Client: Which surface of actinodefensin-associated protein B does this nanobody cover?

Target: MTAPARNPSGRFVLGPRVRLTWLPFGGAVLLNEKTLALAECVEEDAAVMGRLLAGERPDPGDPDVRRVVRDLLTSQWLVVTDEAK

Starting nanobody: EVQLVESGGGVVQPGRSLRLSCAASGFTLRDYSMHWVRQAPGKGLEWIGNIWYRGRTNYNPSLKSLVTISRDDSTNTLYLQMNSLRAEDTAIYYCARTDRDSKRLIRYWYEAHYWGKGTLVTVSS

The predicted pose of the binder on its target:
């Protein structure tokens, strides 16, 4: 399944069995308990992820935000719920 | 071929300290980001911390004052020092290697192709 080209209408939440650890320097580590996948996010991308999880809509005109959204969704670190509005 | 072998686990009394080792072969430890992860009985995986290729360490904030990660380049060995052990620290402890892509600012998911077998620590009085 390809990542959406535009912002979905639901909320961003952590994928199933995904653990998120925020780091003191501003980055994050994601760990998938099922697949044993591990990802390190630098400060800038972790900040985007934090805003998404807080309910902010991603800016579709910002190519860095689009990249982060695409990457987090295609690897199922985040998923979108079916909540409208 | 890449291998990671953890050792140093065992039964230890609460309040004591323990140092775990992860012997690496087939690659040079300091060229990679190395991680410690644990799994308590019946629980999910918990990330403990890492040591970046230039020696910078990061820790799970819930464990920061209790653990220290280091490495010895001459023996190609990664260490986890654990202090003030508690019963809740009982777990299988794993070391893992992730690649660092020096051309990208974000490191995404890396498959766990290079995990050790784990070493069991039991904290019991």
């Amino acid at each position: 399944m390809t990542a959406p080209a535009r912002n979905p209408s639901g909320r961003f939440v952590l994928g199933p069995r995904v653990r998120l650890t925020w780091l003191p320097f501003g980055g994050a580590v994601l760990l998938n308990e099922k697949t044993l996948a591990l990802a390190e996010c630098v400060e800038e991308d972790a900040a985007v992820m934090g805003r998404l999880l807080a309910g902010e809509r991603p800016d579709p005109g910002d190519p860095d935000v689009r990249r982060v959204v695409r990457d987090l969704l295609t690897s199922q670190w985040l998923v979108v719920t079916d909540e409208a509005k | 071929e890449v291998q990671l072998v953890e050792s140093g686990g065992g039964v230890v009394q609460p309040g004591r300290s323990l140092r775990l080792s992860c012997a690496a072969s087939g690659f040079t430890l300091r060229d990679y980001s190395m991680h410690w992860v644990r799994q308590a009985p019946g629980k999910g995986l918990e990330w403990i911390g890492n040591i970046w290729y230039r020696g910078r360490t990061n820790y799970n904030p819930s464990l920061k004052s209790l653990v220290t990660i280091s490495r010895d380049d001459s023996t190609n060995t990664l260490y986890l020092q654990m202090n003030s052990l508690r019963a809740e620290d009982t777990a299988i402890y794993y070391c893992a290697r992730t690649d660092r892509d020096s051309k990208r600012l974000i490191r995404y998911w890396y498959e766990a192709h290079y995990w050790g077998k784990g070493t069991l620590v039991t904290v019991s009085s």

Consultant: Mostly a set of strands, where the target's hydrophobic Leu23, Val29, Leu31, Leu36 and Leu38 accompany its acidic Glu40. All structures and outcomes here are computed predictions, untested by experiment. Numbering is sequential along each chain, not an antibody scheme. Mutations are always in the binder, and the residues they touch are the target's. Each mutant is built on and compared with the reference, the best design so far.

Client: His35 rests against Leu38 and Glu40, Thr98 grazes Leu38, and Leu105 has no stable partner. With leucine in place of His35, valine in place of Thr98 and asparagine in place of Leu105, would binding get stronger?

Consultant: No, it is predicted to weaken instead. No reliable binding position emerges, and the three effects cannot be separated.

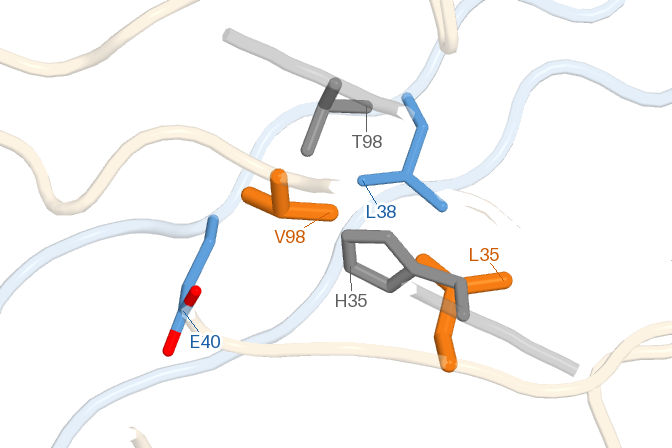
Leucine in place of His35 and valine in place of Thr98, with old side chains gray, new ones orange, and target Leu38 and Glu40 blue. The close-ups each come from a single predicted structure, whose polar contacts are dashed; some don't hold up in repeat predictions, and the text doesn't count them.

Client: Tyr110 also grazes Leu38. Is binding preserved with phenylalanine in place of His35, valine in place of Leu105 and alanine in place of Tyr110?

Consultant: No, predicted binding is reduced, and the placement is again uncertain. Both mutants put a hydrophobic group near the target's charged Glu40, a possible shared cause.

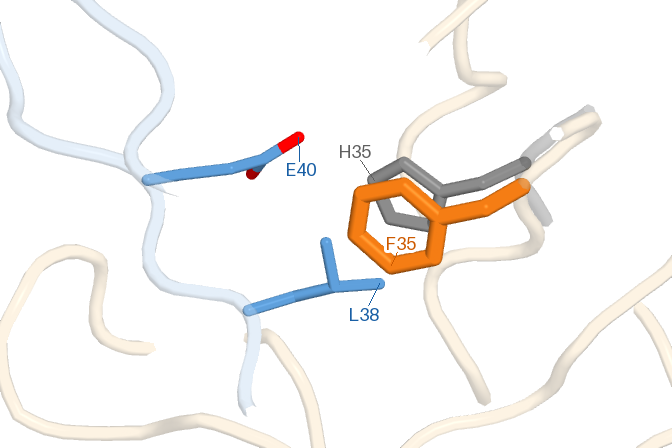
Phenylalanine in place of His35, with target Leu38 and Glu40.

Client: Asn50 hydrogen-bonds to Glu40, and Arg56 leans on Phe25. Which direction does binding move with valine in place of Asn50, leucine in place of Arg56 and phenylalanine in place of Thr98?

Consultant: Downward, in the prediction. With no dependable complex, lost polarity near Glu40 or crowding at Leu38 are only guesses.

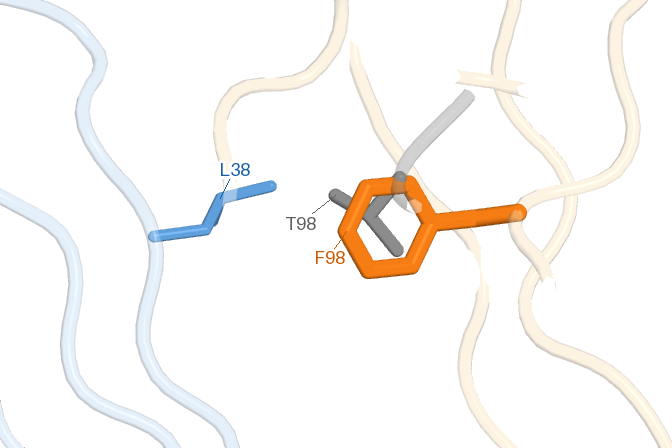
Phenylalanine in place of Thr98, with target Leu38.

Client: Arg107 makes no lasting contact. Is my colleague right that phenylalanine in place of Arg107 weakens binding?

Consultant: No, predicted binding is comparable. The ring meets Asp71, Leu72, Ser75 and Trp77, but the binder shifts and its Leu45 leaves target Leu36, perhaps cancelling the gain.

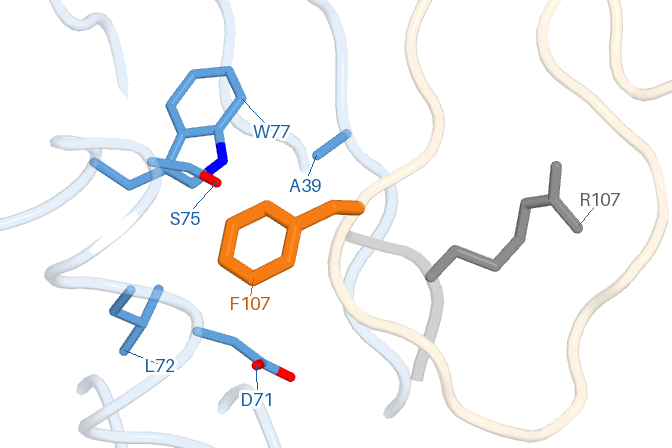
Phenylalanine in place of Arg107, old binder overlaid on the new pose, with target Asp71, Leu72, Ser75 and Trp77.

Client: Trp109 brushes Ala39. Would serine in place of His35, lysine in place of Arg107 and phenylalanine in place of Trp109 strengthen binding?

Consultant: No, it is expected to stay about the same. Ser35 lightly touches Leu38 and Glu40, Phe109 brushes Ala39, and Lys107 finds no partner. A small polar residue seems tolerable at position 35.

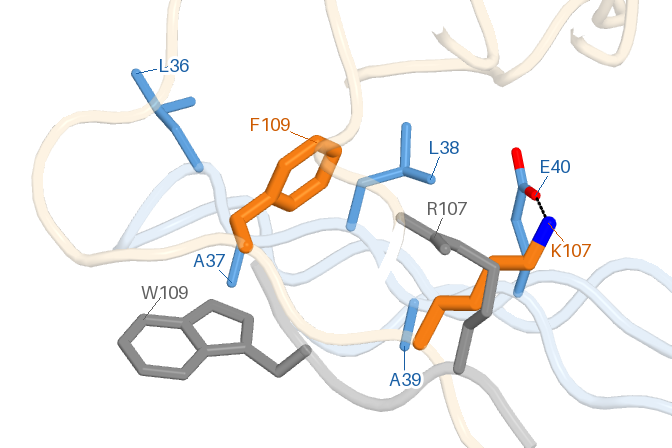
Phenylalanine in place of Trp109 and lysine in place of Arg107, old binder overlaid, with target Leu36 through Glu40.

Client: Is binding preserved with serine in place of Asn50, which bonds to Glu40?

Consultant: Yes, essentially preserved, as modelled. Ser50 hardly reaches Glu40, so that hydrogen bond appears dispensable.

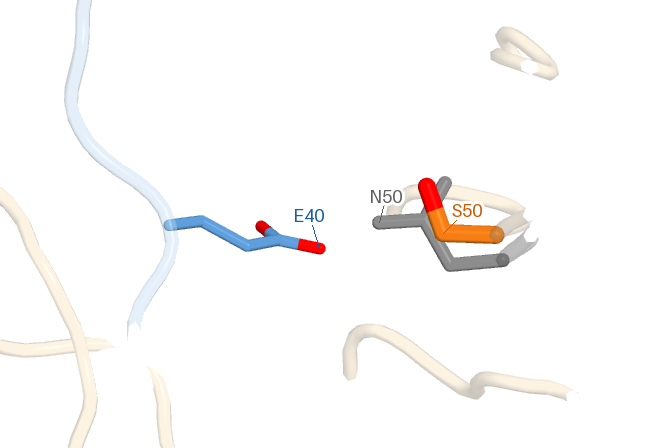
Serine in place of Asn50, with target Glu40.

Client: Ala112, in the CDR3 loop, has no steady partner. Which way does binding move with proline in place of Ala112?

Consultant: Upward, by prediction, making this the reference. Proline has no steady partner either, but the binder shifts: its His113 gains Ala37 while its Leu45 loses Leu36. Proline restricts the backbone and may favor a useful loop shape.

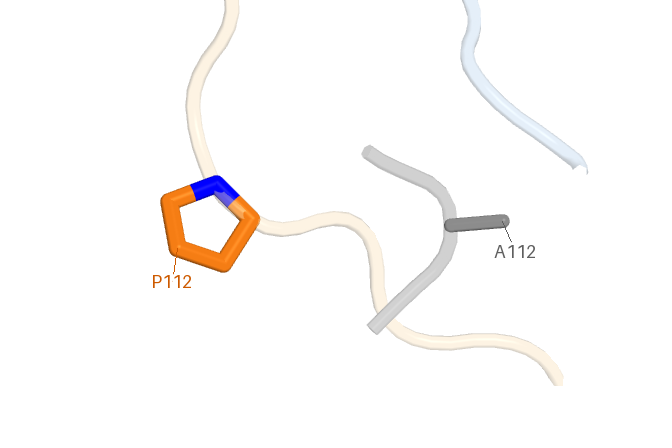
Proline in place of Ala112, old binder overlaid, with no target residue near enough to draw.

Client: His35 now hydrogen-bonds to Glu40 besides touching it and Leu38. My colleague expects poorer binding with leucine in place of His35 alone. Your opinion?

Consultant: The prediction agrees: binding is far poorer, with no trustworthy placement. Leucine cannot hydrogen-bond and probably shields the carboxylate from water, whereas the tolerated serine is small and polar.

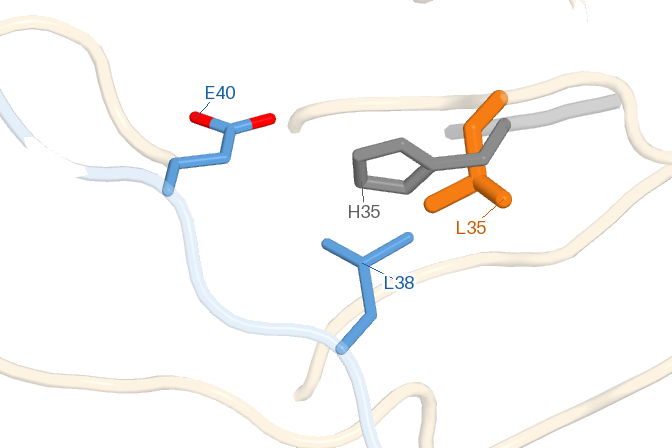
Leucine in place of His35, with target Leu38 and Glu40.

Client: Trp109 now lacks stable contacts, while His113 touches Ala37 and bonds to Leu38's backbone. Would serine in place of both Trp109 and His113 strengthen binding?

Consultant: Yes, it is predicted to, and this becomes the reference. Ser113 keeps the backbone bond, and Ser109 skims Leu38, Ala39 and Trp77. Less bulk may help the loop settle, though neither mutation earns separate credit.

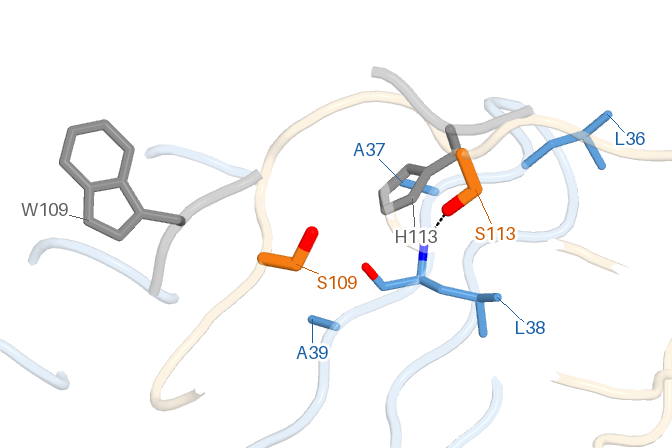
Serine in place of both His113 and Trp109, with target Leu36 through Ala39.

Client: Ser33 hydrogen-bonds to Glu40. Is binding preserved with leucine in place of Ser33?

Consultant: No, computed binding is greatly reduced. Leu33 only grazes Glu40, and trading a hydroxyl for a bulky hydrocarbon likely suits that charge poorly.

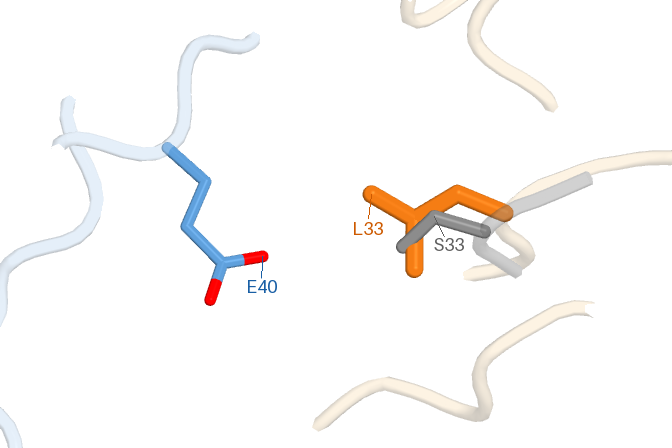
Leucine in place of Ser33, with target Glu40.

Client: Ser113 bonds to Leu38's backbone. Where does binding go with alanine in place of Ser113?

Consultant: Upward, as modelled, so alanine is carried forward. Its backbone hydrogen-bonds to Leu36's backbone. Binder Leu105, Arg107 and Tyr108 also gain contacts with target Leu72, Trp77 and Thr74 respectively, suggesting that the whole loop sits better.

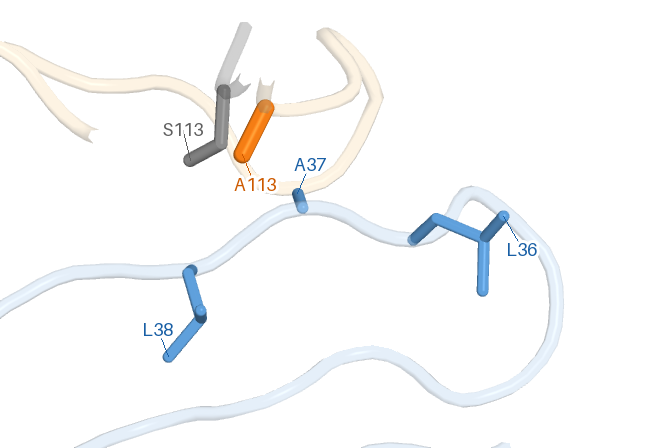
Alanine in place of Ser113, with target Leu36, Ala37 and Leu38.

Client: Trp52 grazes Glu40, Arg56 brushes Phe25, and Tyr110 rests on Gln76. Is binding poorer, as my colleague thinks, with arginine in place of Trp52, leucine in place of Arg56 and glycine in place of Tyr110?

Consultant: No, predicted binding is stronger, and all three join the reference. Arg52 forms a salt bridge with Glu40, Gly110 makes a backbone hydrogen bond to Ser75, and Leu56 has no steady partner. The loop contacts just gained by Leu105, Arg107 and Tyr108 disappear. Instead, Tyr108 meets target Cys41, and Arg107 pairs with target Asp45, though near the like-charged Arg67. Charge pairing plausibly helps, but no mutation is isolated.

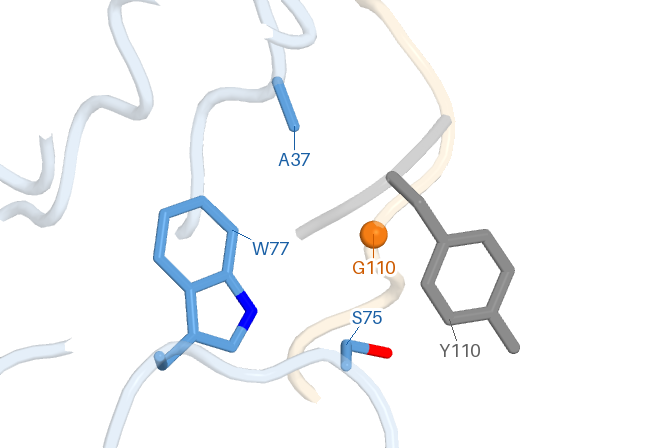
Glycine in place of Tyr110, old binder overlaid, with target Ala37, Ser75 and Trp77.

Client: Ala113 pairs with Leu36 through the backbone. Would leucine in place of Ala113 strengthen binding?

Consultant: No, it is predicted to weaken sharply. Leu113 presses against Ala37 and Leu38, but the binder shifts, and its Arg107 and Tyr108 lose their bonds to target Asp45. The added bulk probably displaces the loop.

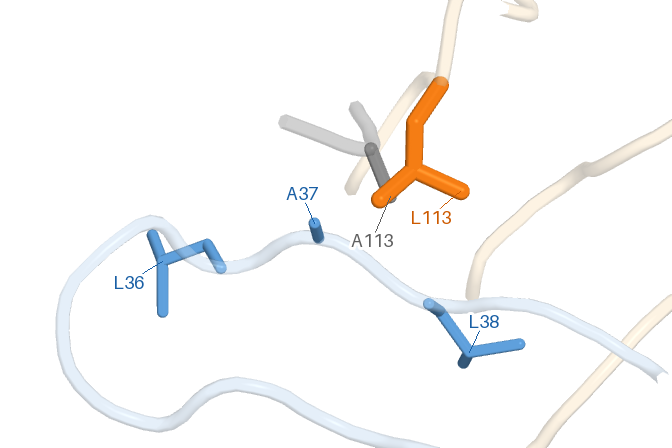
Leucine in place of Ala113, with target Leu36, Ala37 and Leu38.

Client: Asn50 still bonds to Glu40. Is binding preserved with histidine in place of Asn50?

Consultant: Yes, essentially, in the prediction, and the reference stays. His50 bonds to and lies against Glu40, and binder Ala113 gains contact with Leu38. One polar partner apparently serves as well as another.

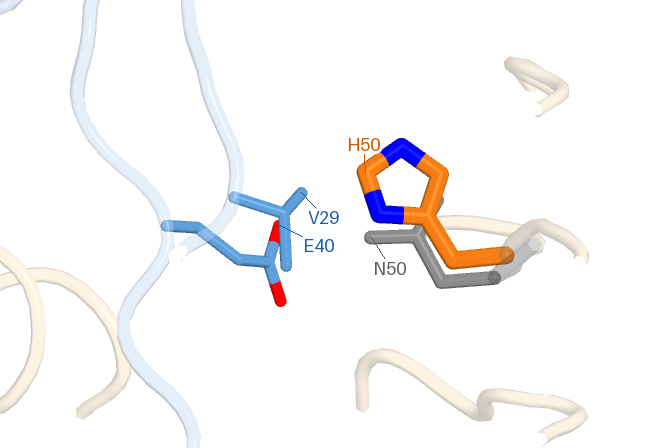
Histidine in place of Asn50, with target Val29 and Glu40.

Client: Ser109 skims Ala37, Ser75 and Trp77, and Pro112 now sits against Leu36. Which direction does binding move with asparagine in place of Ser109 and arginine in place of Pro112?

Consultant: Downward, as computed. Asn109 just grazes Ser75, and Arg112 brushes Thr35 and Leu36. Binder Arg107 loses its salt bridge to Asp45, and Tyr108 its packing there. Lost rigidity or added bulk could be responsible.

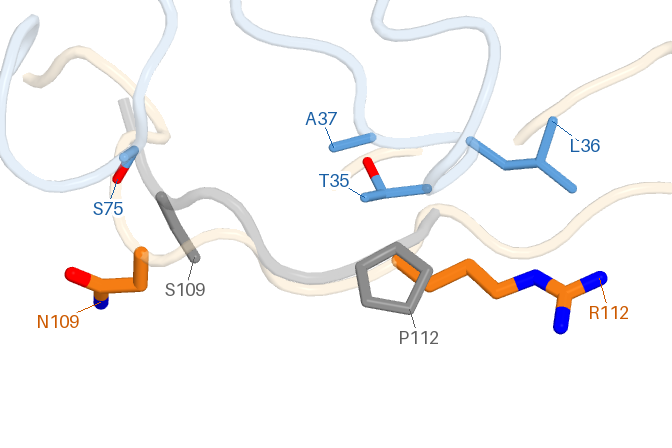
Arginine in place of Pro112 and asparagine in place of Ser109, with target Thr35, Leu36, Ala37 and Ser75.

Client: Ser33 and Arg52 both engage Glu40. My colleague expects poorer binding with aspartate in place of Ser33, histidine in place of Arg52 and arginine in place of Ser109. Is that so?

Consultant: Yes, the prediction supports your colleague. Asp33 loses contact, His52 offers a hydrogen bond instead of a salt bridge, and Arg109 scarcely reaches Ser75. Binder His35 loses its packing against Glu40, and Tyr108 its Cys41 contact and Asp45 bond. Repulsion between Asp33 and target Glu40 may contribute.

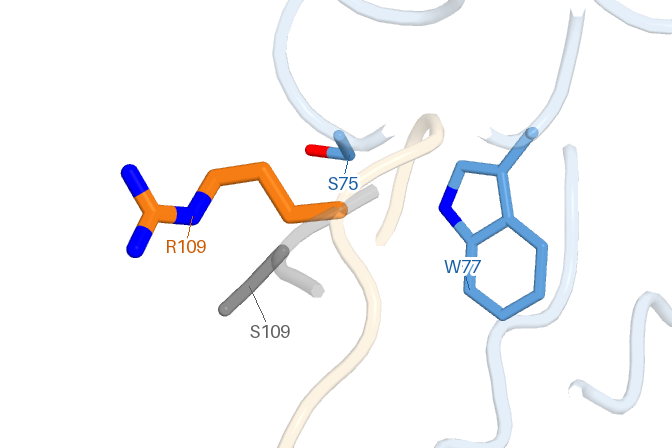
Arginine in place of Ser109, with target Ser75 and Trp77.

Client: Which design is best overall?

Consultant: The reference carrying Arg52, Leu56, Ser109, Gly110, Pro112 and Ala113, which is predicted to bind far better than the start, with a confidently modelled interface.

Its sequence: EVQLVESGGGVVQPGRSLRLSCAASGFTLRDYSMHWVRQAPGKGLEWIGNIRYRGLTNYNPSLKSLVTISRDDSTNTLYLQMNSLRAEDTAIYYCARTDRDSKRLIRYSGEPAYWGKGTLVTVSS

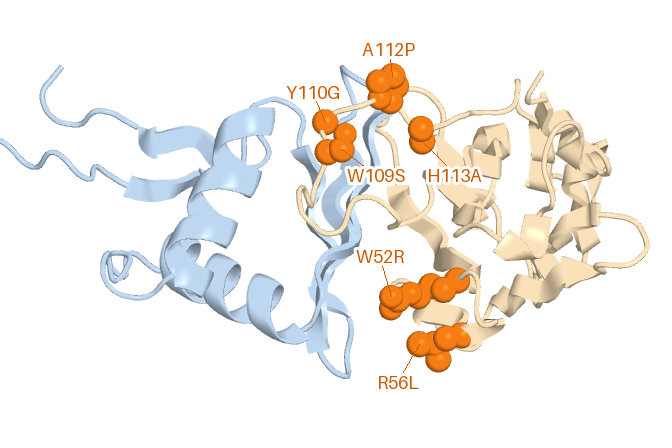
The whole final complex, target pale blue and binder pale orange, with side chains that differ from the start as orange spheres.

Client: So what does this target want from a binder?

Consultant: The predictions favor surrounding target Glu40 with hydrogen-bond donors and a positive charge, here binder Ser33, His35, Asn50 and Arg52, with serine or histidine also acceptable at 50. The binder's hydrophobic Leu45, Trp47 and Trp115 cover the leucine-rich strands, though no mutant tests them.

In CDR3, they favor proline at 112 and a small residue, preferably alanine, at 113 beside target Leu36. Small residues at 109 and 110 accompany the gains, while Arg107 and Tyr108 engage target Asp45. They argue against leucine-like side chains at 33 or 35, bulk at 113, and probably negative charge near Glu40. Extra contacts bring no predicted benefit when the binder shifts and gives up good ones to make them.